# A Helical Minibinder for Pks11

A tryptophan on a β-strand marked one end of the binding site on Pks11, an alpha-pyrone synthesis polyketide synthase-like protein from Actinomycetes. From there, the surface ran across neighboring strands to a helix bearing leucines, a histidine and an arginine. A 64-residue minibinder lay over it with two helices.

Target sequence: MAVLGTRSRLYPDSARLMGWDVRETGLRIVLGADVPDLVEANVRADVDEFLAGHEMVRGDVAFWVAHPGGPKVLEALQSSLDVDREALRLTWNSLERVGNLSSASVLHVLADTLRERPPAAGSRGVLLAMGPGFCLECVLLEAR

Starting binder: QTLFEKLHEAAYAVIDAEEAAMKEMMKFLKKNGFTEENKKKARDYMLAVEQNIIKLAPKVIQAL

In silico complex, binder last:
Amino acid sequence: MAVLGTRSRLYPDSARLMGWDVRETGLRIVLGADVPDLVEANVRADVDEFLAGHEMVRGDVAFWVAHPGGPKVLEALQSSLDVDREALRLTWNSLERVGNLSSASVLHVLADTLRERPPAAGSRGVLLAMGPGFCLECVLLEAR
Amino acid sequence: QTLFEKLHEAAYAVIDAEEAAMKEMMKFLKKNGFTEENKKKARDYMLAVEQNIIKLAPKVIQAL
């Protein structure tokens, strides 16, 4: 697996959409209720621009590795990227099995992809990570 | 050791480091009090941790 490129997008006026709830019982990461709306408004254009910089369109993407941010986030990604649930099945499985662990959860989804649905050599995929800012990290992968 | 096994180990190592950071912030809060100022410090620290995790993903993949 090789990384062909990355692109970060920081969304304006969105810092409140990821935070930490601090209680005497512990710290807990919190995603704001508006994250699915932010995805619907922005991610298609951001991913299309990222791919265009590599002479690609969304139809050239053989596999998707997305952050398991919650059911509404995954539904928003499917709508934005014009992909079905099966295209994100391993992301859905990771959400259902272990939930949203952190910004690192997407690495588990990538590992699951390599184990359960190994992509063909030379095929290209997109990994989508999400984190504070609110930000989207796009990573272009090539299977080897 | 296979590539997917290396990725799982890397992902768990990152999550373990995040959990250790959370434990240190809880230790700080229990020692110094759950004031609004101290809660903000803990939140800011953890947000910085998450920012570093985001930047690590492509680097972890590239290193494997």

All structures and binding effects here were computed, and confirming them would take experiments. Each variant was made from, and compared with, the best design so far, called the incumbent.

## Along both binder helices

Tyr12Thr was predicted to leave binding about the same. In the binder's first helix, the tyrosine had rested against the target's His108, and threonine formed a hydrogen bond to it instead. Trading a ring contact for a polar one appeared to be an even exchange, and the starting design remained the incumbent.

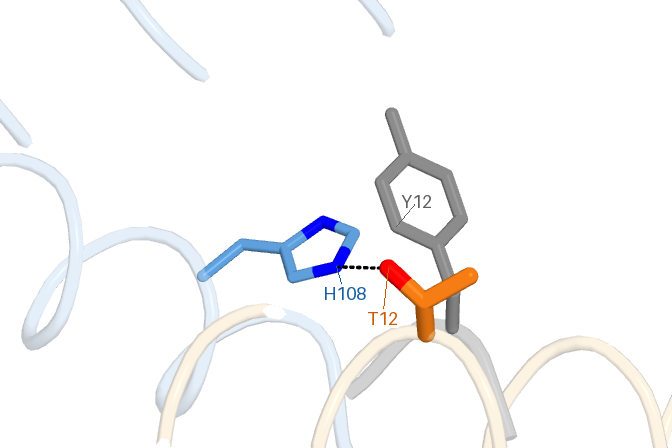
Tyr12Thr beside target His108, with the old side chain in gray, the new one in orange and the target in blue. These views use one predicted model apiece and draw its polar contacts as dashes; the text counts only contacts that most of the models share.

Leu47Gly, in the second helix, was predicted to be tolerated but brought no advantage. Leucine had contacted the target's Trp20 and Pro132, which glycine hardly reached. Because the entire side chain could go without evident cost, those contacts probably contributed little.

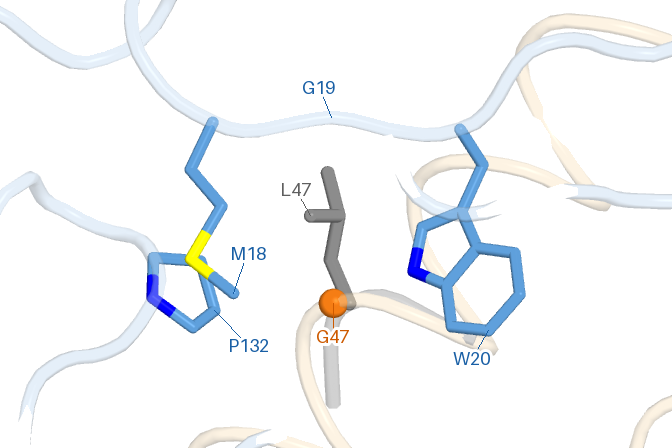
Leu47Gly with target Met18, Gly19, Trp20 and Pro132.

With Ala11Val, the modelled interaction stayed much as it was. Valine met the same target residues as alanine, Leu107 and His108. Elsewhere, binder Ala57 gained contact with target Leu107, while binder His8 lost contact with target Ala111. There seemed to be room for branching but no reward, and alanine stayed.

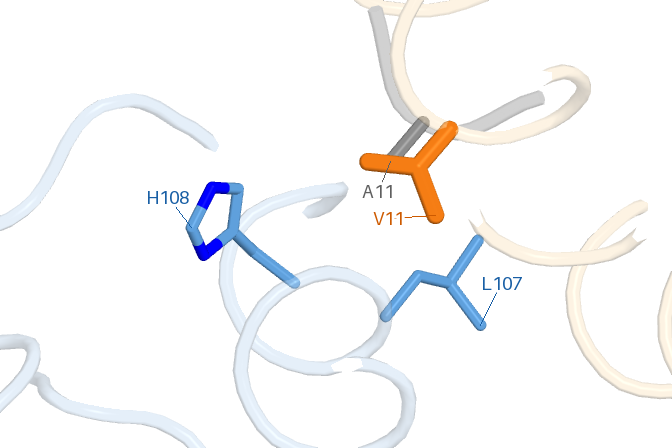
Ala11Val next to target Leu107 and His108.

Gln51Met made no appreciable difference to predicted binding and was set aside. Both side chains lay against Pro132 in a target loop, suggesting that this contact did not depend on glutamine's polar amide.

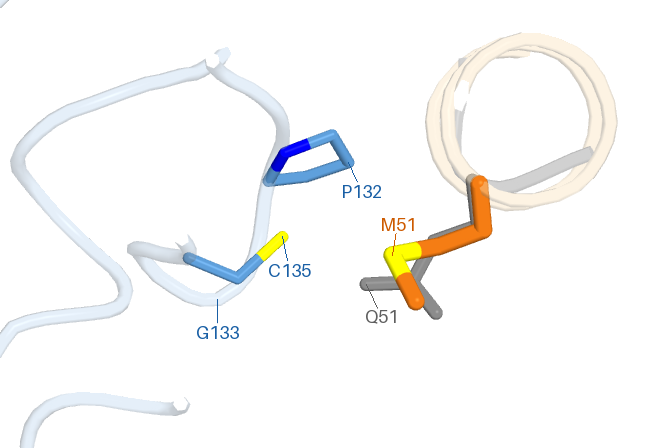
Gln51Met near target Pro132, Gly133 and Cys135.

The Ile15Phe variant was predicted to bind about as tightly as the incumbent. Isoleucine had touched the target's His108, and the larger ring also reached its Ser102 and Ala104. Covering more of this partly polar patch apparently added little, so isoleucine was retained.

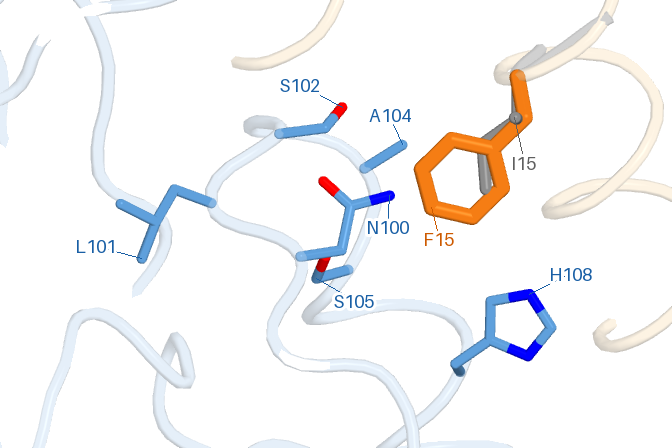
Ile15Phe among target residues including Ser102, Ala104 and His108.

## The binder's termini and the target helix

Gln62Asp was predicted to be neutral and was not carried forward. Near the binder's C-terminus, aspartate preserved glutamine's contact with the target's Val3. A valine side chain offers no partner for a charge, which may explain why adding one gained nothing.

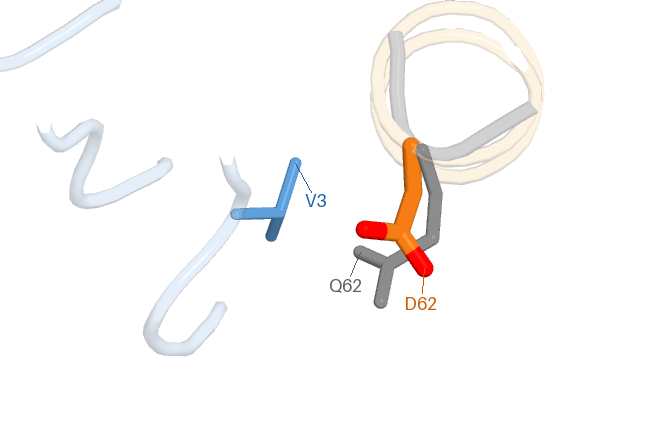
Gln62Asp alongside target Val3.

Phe4Pro was predicted to strengthen binding, and this variant became the incumbent. Proline sat against the target's Ala111, Leu114 and Arg115, just as phenylalanine had, so its own contacts did not explain the gain. Binder His8, however, now leaned on target His108. Proline is often accommodated in a helix's first turn, and it may have settled this end of the binder into a more favorable position.

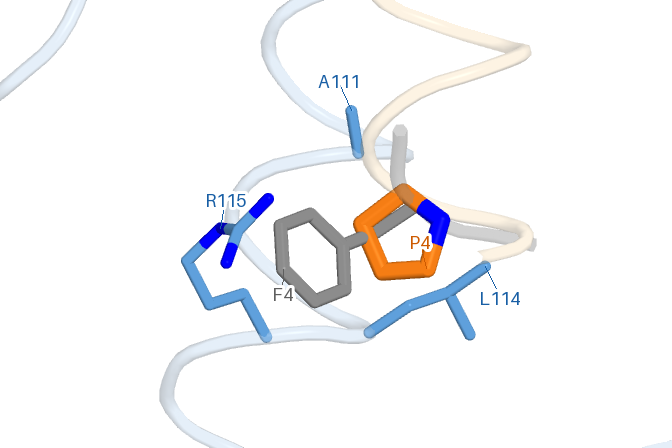
Phe4Pro facing target Ala111, Leu114 and Arg115.

With His8Asp, the modelled interaction got stronger, and the substitution joined Pro4 in the incumbent. Histidine had hydrogen-bonded to the target's His108 and Asp112 and contacted its Ala111. Aspartate gave up the latter two partners, kept the bond to His108 and formed a salt bridge with target Arg115. That charge pairing was the likeliest source of the gain.

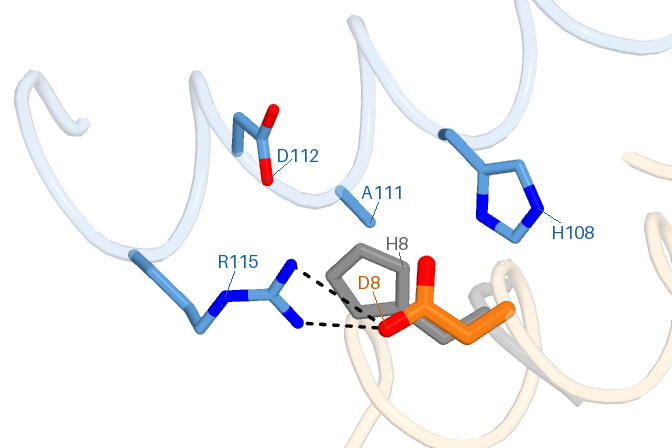
His8Asp with target His108, Ala111, Asp112 and Arg115.

Ile15Tyr left predicted affinity essentially unchanged. In this incumbent, isoleucine touched the target's Leu101. Tyrosine extended to target Ser102, Ala104 and His108 as well, hydrogen-bonding to the histidine, while binder Val60 lost contact with target Leu107. As with phenylalanine, a broader footprint brought no net benefit, and the substitution was dropped.

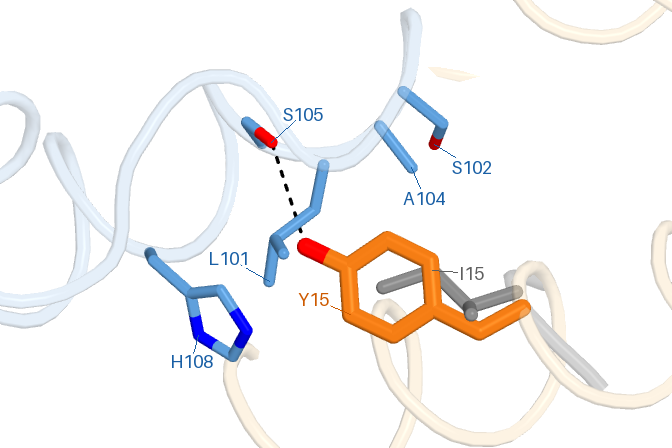
Ile15Tyr amid target Leu101, Ser102, Ala104, Ser105 and His108.

## The tryptophan patch and the helix rim

Met46Leu was predicted to be tolerated, without displacing the incumbent. Leucine took over methionine's contact with the target's Trp20, although binder Met25 no longer met target Leu27. Either nonpolar side chain seemed adequate beside the indole ring.

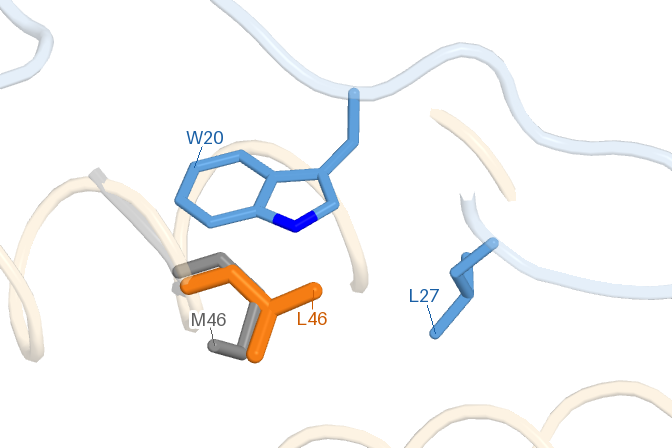
Met46Leu beside target Trp20 and Leu27.

The Pro4Arg variant was predicted to bind far more weakly, so proline stayed. Arginine still contacted the target's Ala111, Leu114 and Arg115, leaving no lost partner to account for the drop. Plausibly, its positive charge was repelled by target Arg115, a problem neither phenylalanine nor proline would have had. Losing proline's backbone constraint may have added to the cost.

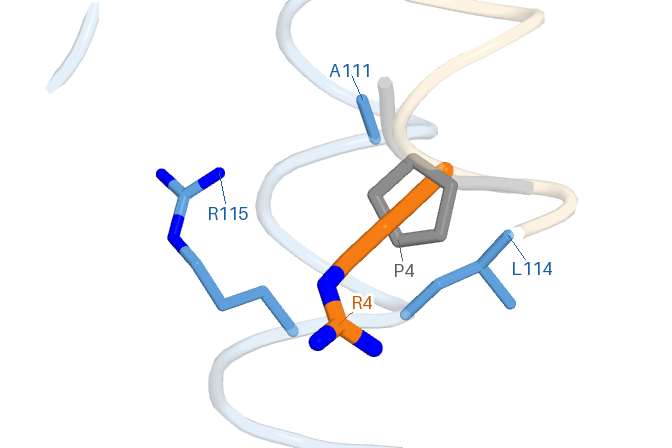
Pro4Arg facing target Ala111, Leu114 and Arg115.

Tyr12Asp was predicted to be advantageous and entered the incumbent. The ring contact with the target's His108 gave way to a hydrogen bond, while binder Ile15 lost contact with target Leu101. Threonine had also bonded to that histidine without benefit, so the carboxylate's charge may have mattered. The comparison was imperfect, however, because threonine had been tried before the binder carried Pro4 and Asp8.

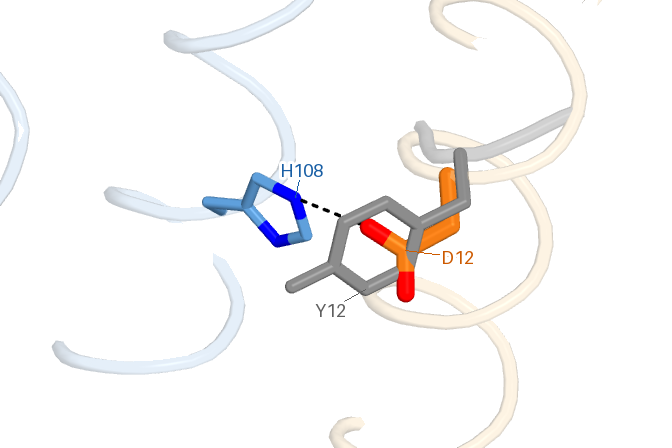
Tyr12Asp next to target His108.

## Across the target's strands and helix

Gln62Tyr was predicted to weaken binding, and glutamine was kept. Glutamine had lain against the target's Val3, whereas tyrosine only grazed it. Since aspartate had preserved that contact and been tolerated, the bulky ring probably fitted poorly at this edge.

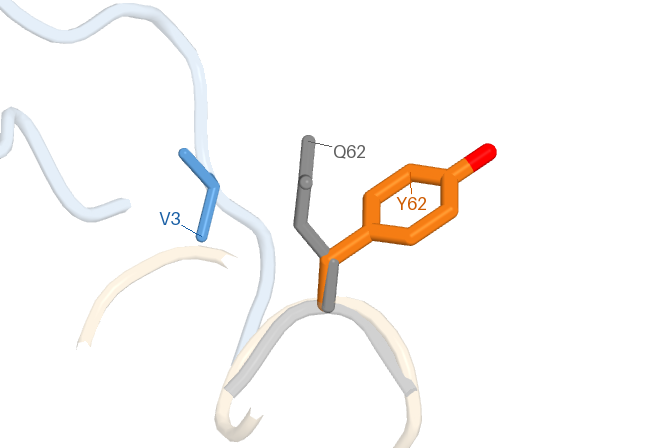
Gln62Tyr alongside target Val3.

After Ile15Thr, the modelled interaction was about as strong as before, and the incumbent stood. Isoleucine by now contacted the target's Ser102, while the smaller, more polar threonine merely brushed that serine and target Ala104. Together with the aromatic variants, this suggested that binder position 15 was permissive.

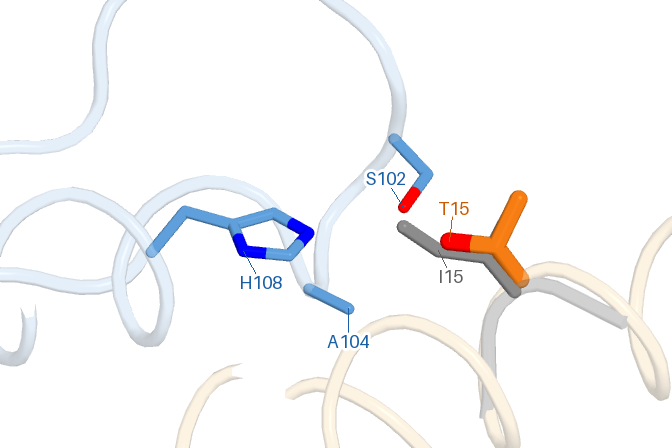
Ile15Thr near target Ser102, Ala104 and His108.

The Ala57Ile variant was predicted to bind more tightly and became the incumbent. Alanine, in the second helix, had scarcely reached the target's Leu107, but isoleucine fitted against its Ser103, Val106 and Leu107. In exchange, binder Glu50 lost hydrogen bonding to target Ser103, and binder Ile53 lost contact with target Ser103 and Ala104. Binder Ile15 also regained target Leu101. Filling a largely nonpolar gap appeared to outweigh the losses.

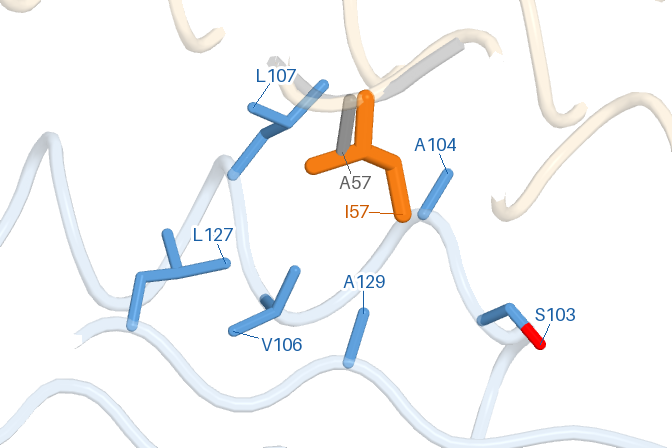
Ala57Ile among target residues including Ser103, Val106 and Leu107.

Gln51Ile had little effect on predicted binding and was not adopted. Glutamine was now only skimming the target's Leu10, Pro132 and Gly133, and isoleucine made contact with its Cys135. Like methionine earlier, it suggested that extra hydrophobicity was of little use here.

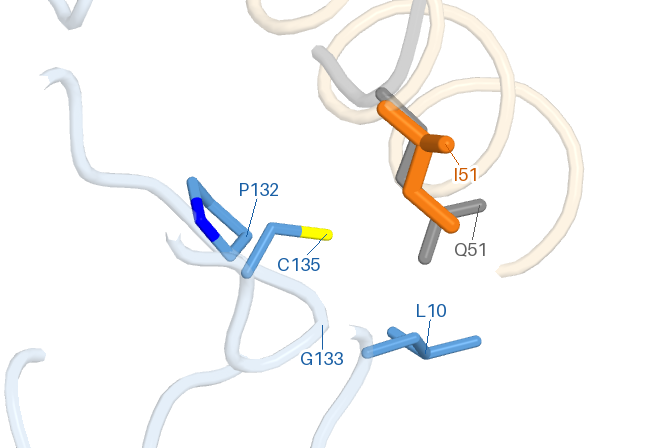
Gln51Ile with target Leu10, Pro132, Gly133 and Cys135.

Met22Glu was predicted to neither strengthen nor weaken binding, and methionine remained. It had reached from the first helix to the target's Trp20, whereas glutamate made only marginal contact with that ring and target Leu27. Binder Leu47 came back against the tryptophan, which may have compensated.

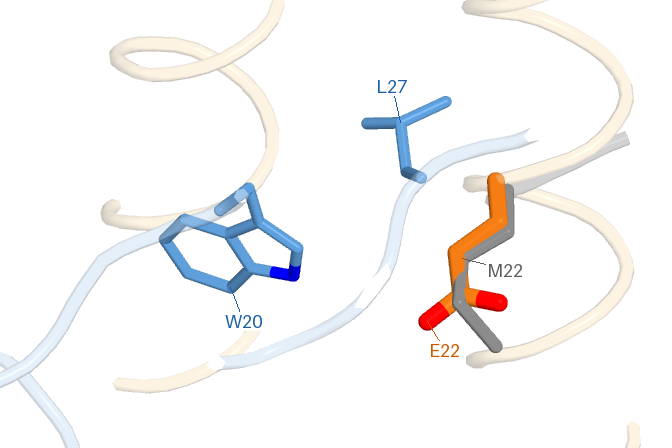
Met22Glu beside target Trp20 and Leu27.

## The whole interface

The best design combined Phe4Pro, His8Asp, Tyr12Asp and Ala57Ile, and it was predicted to bind far more tightly than the starting binder.

Final binder: QTLPEKLDEAADAVIDAEEAAMKEMMKFLKKNGFTEENKKKARDYMLAVEQNIIKLIPKVIQAL

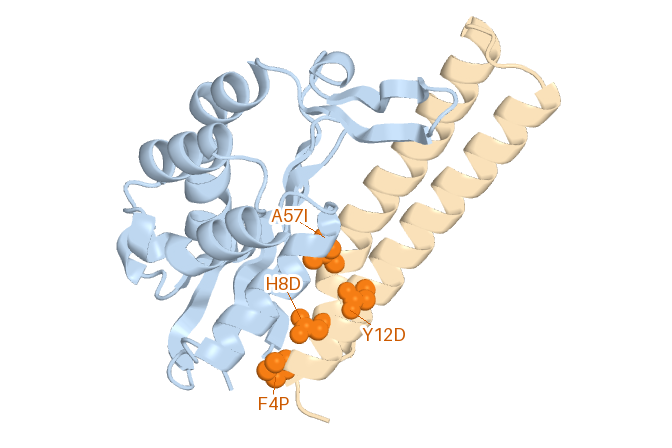
The final complex, with the target in pale blue, the binder in pale orange and the side chains that differ from the start as orange spheres.

The predictions favored a nonpolar center with acidic residues along one rim. In the center, isoleucine was preferred to alanine at binder position 57, against the target's Val106 and Leu107. On the rim, aspartates at binder positions 8 and 12 engaged target His108, with Asp8 also pairing with target Arg115. Proline was the best of the residues tried at binder position 4.

Binder Leu7, Ile54, Pro58 and Ile61 extended the modelled core, and binder Met26 and Phe34 covered the target's strands and loop beyond Trp20. None of these was varied, so their preferences remained untested. Binder positions 11, 15, 22, 46, 47 and 51 accepted the individual substitutions tried without predicted gain, even when contacts were added. The choices the predictions disfavored were tyrosine at binder position 62 and, most strongly, arginine at binder position 4, beside the target's own Arg115.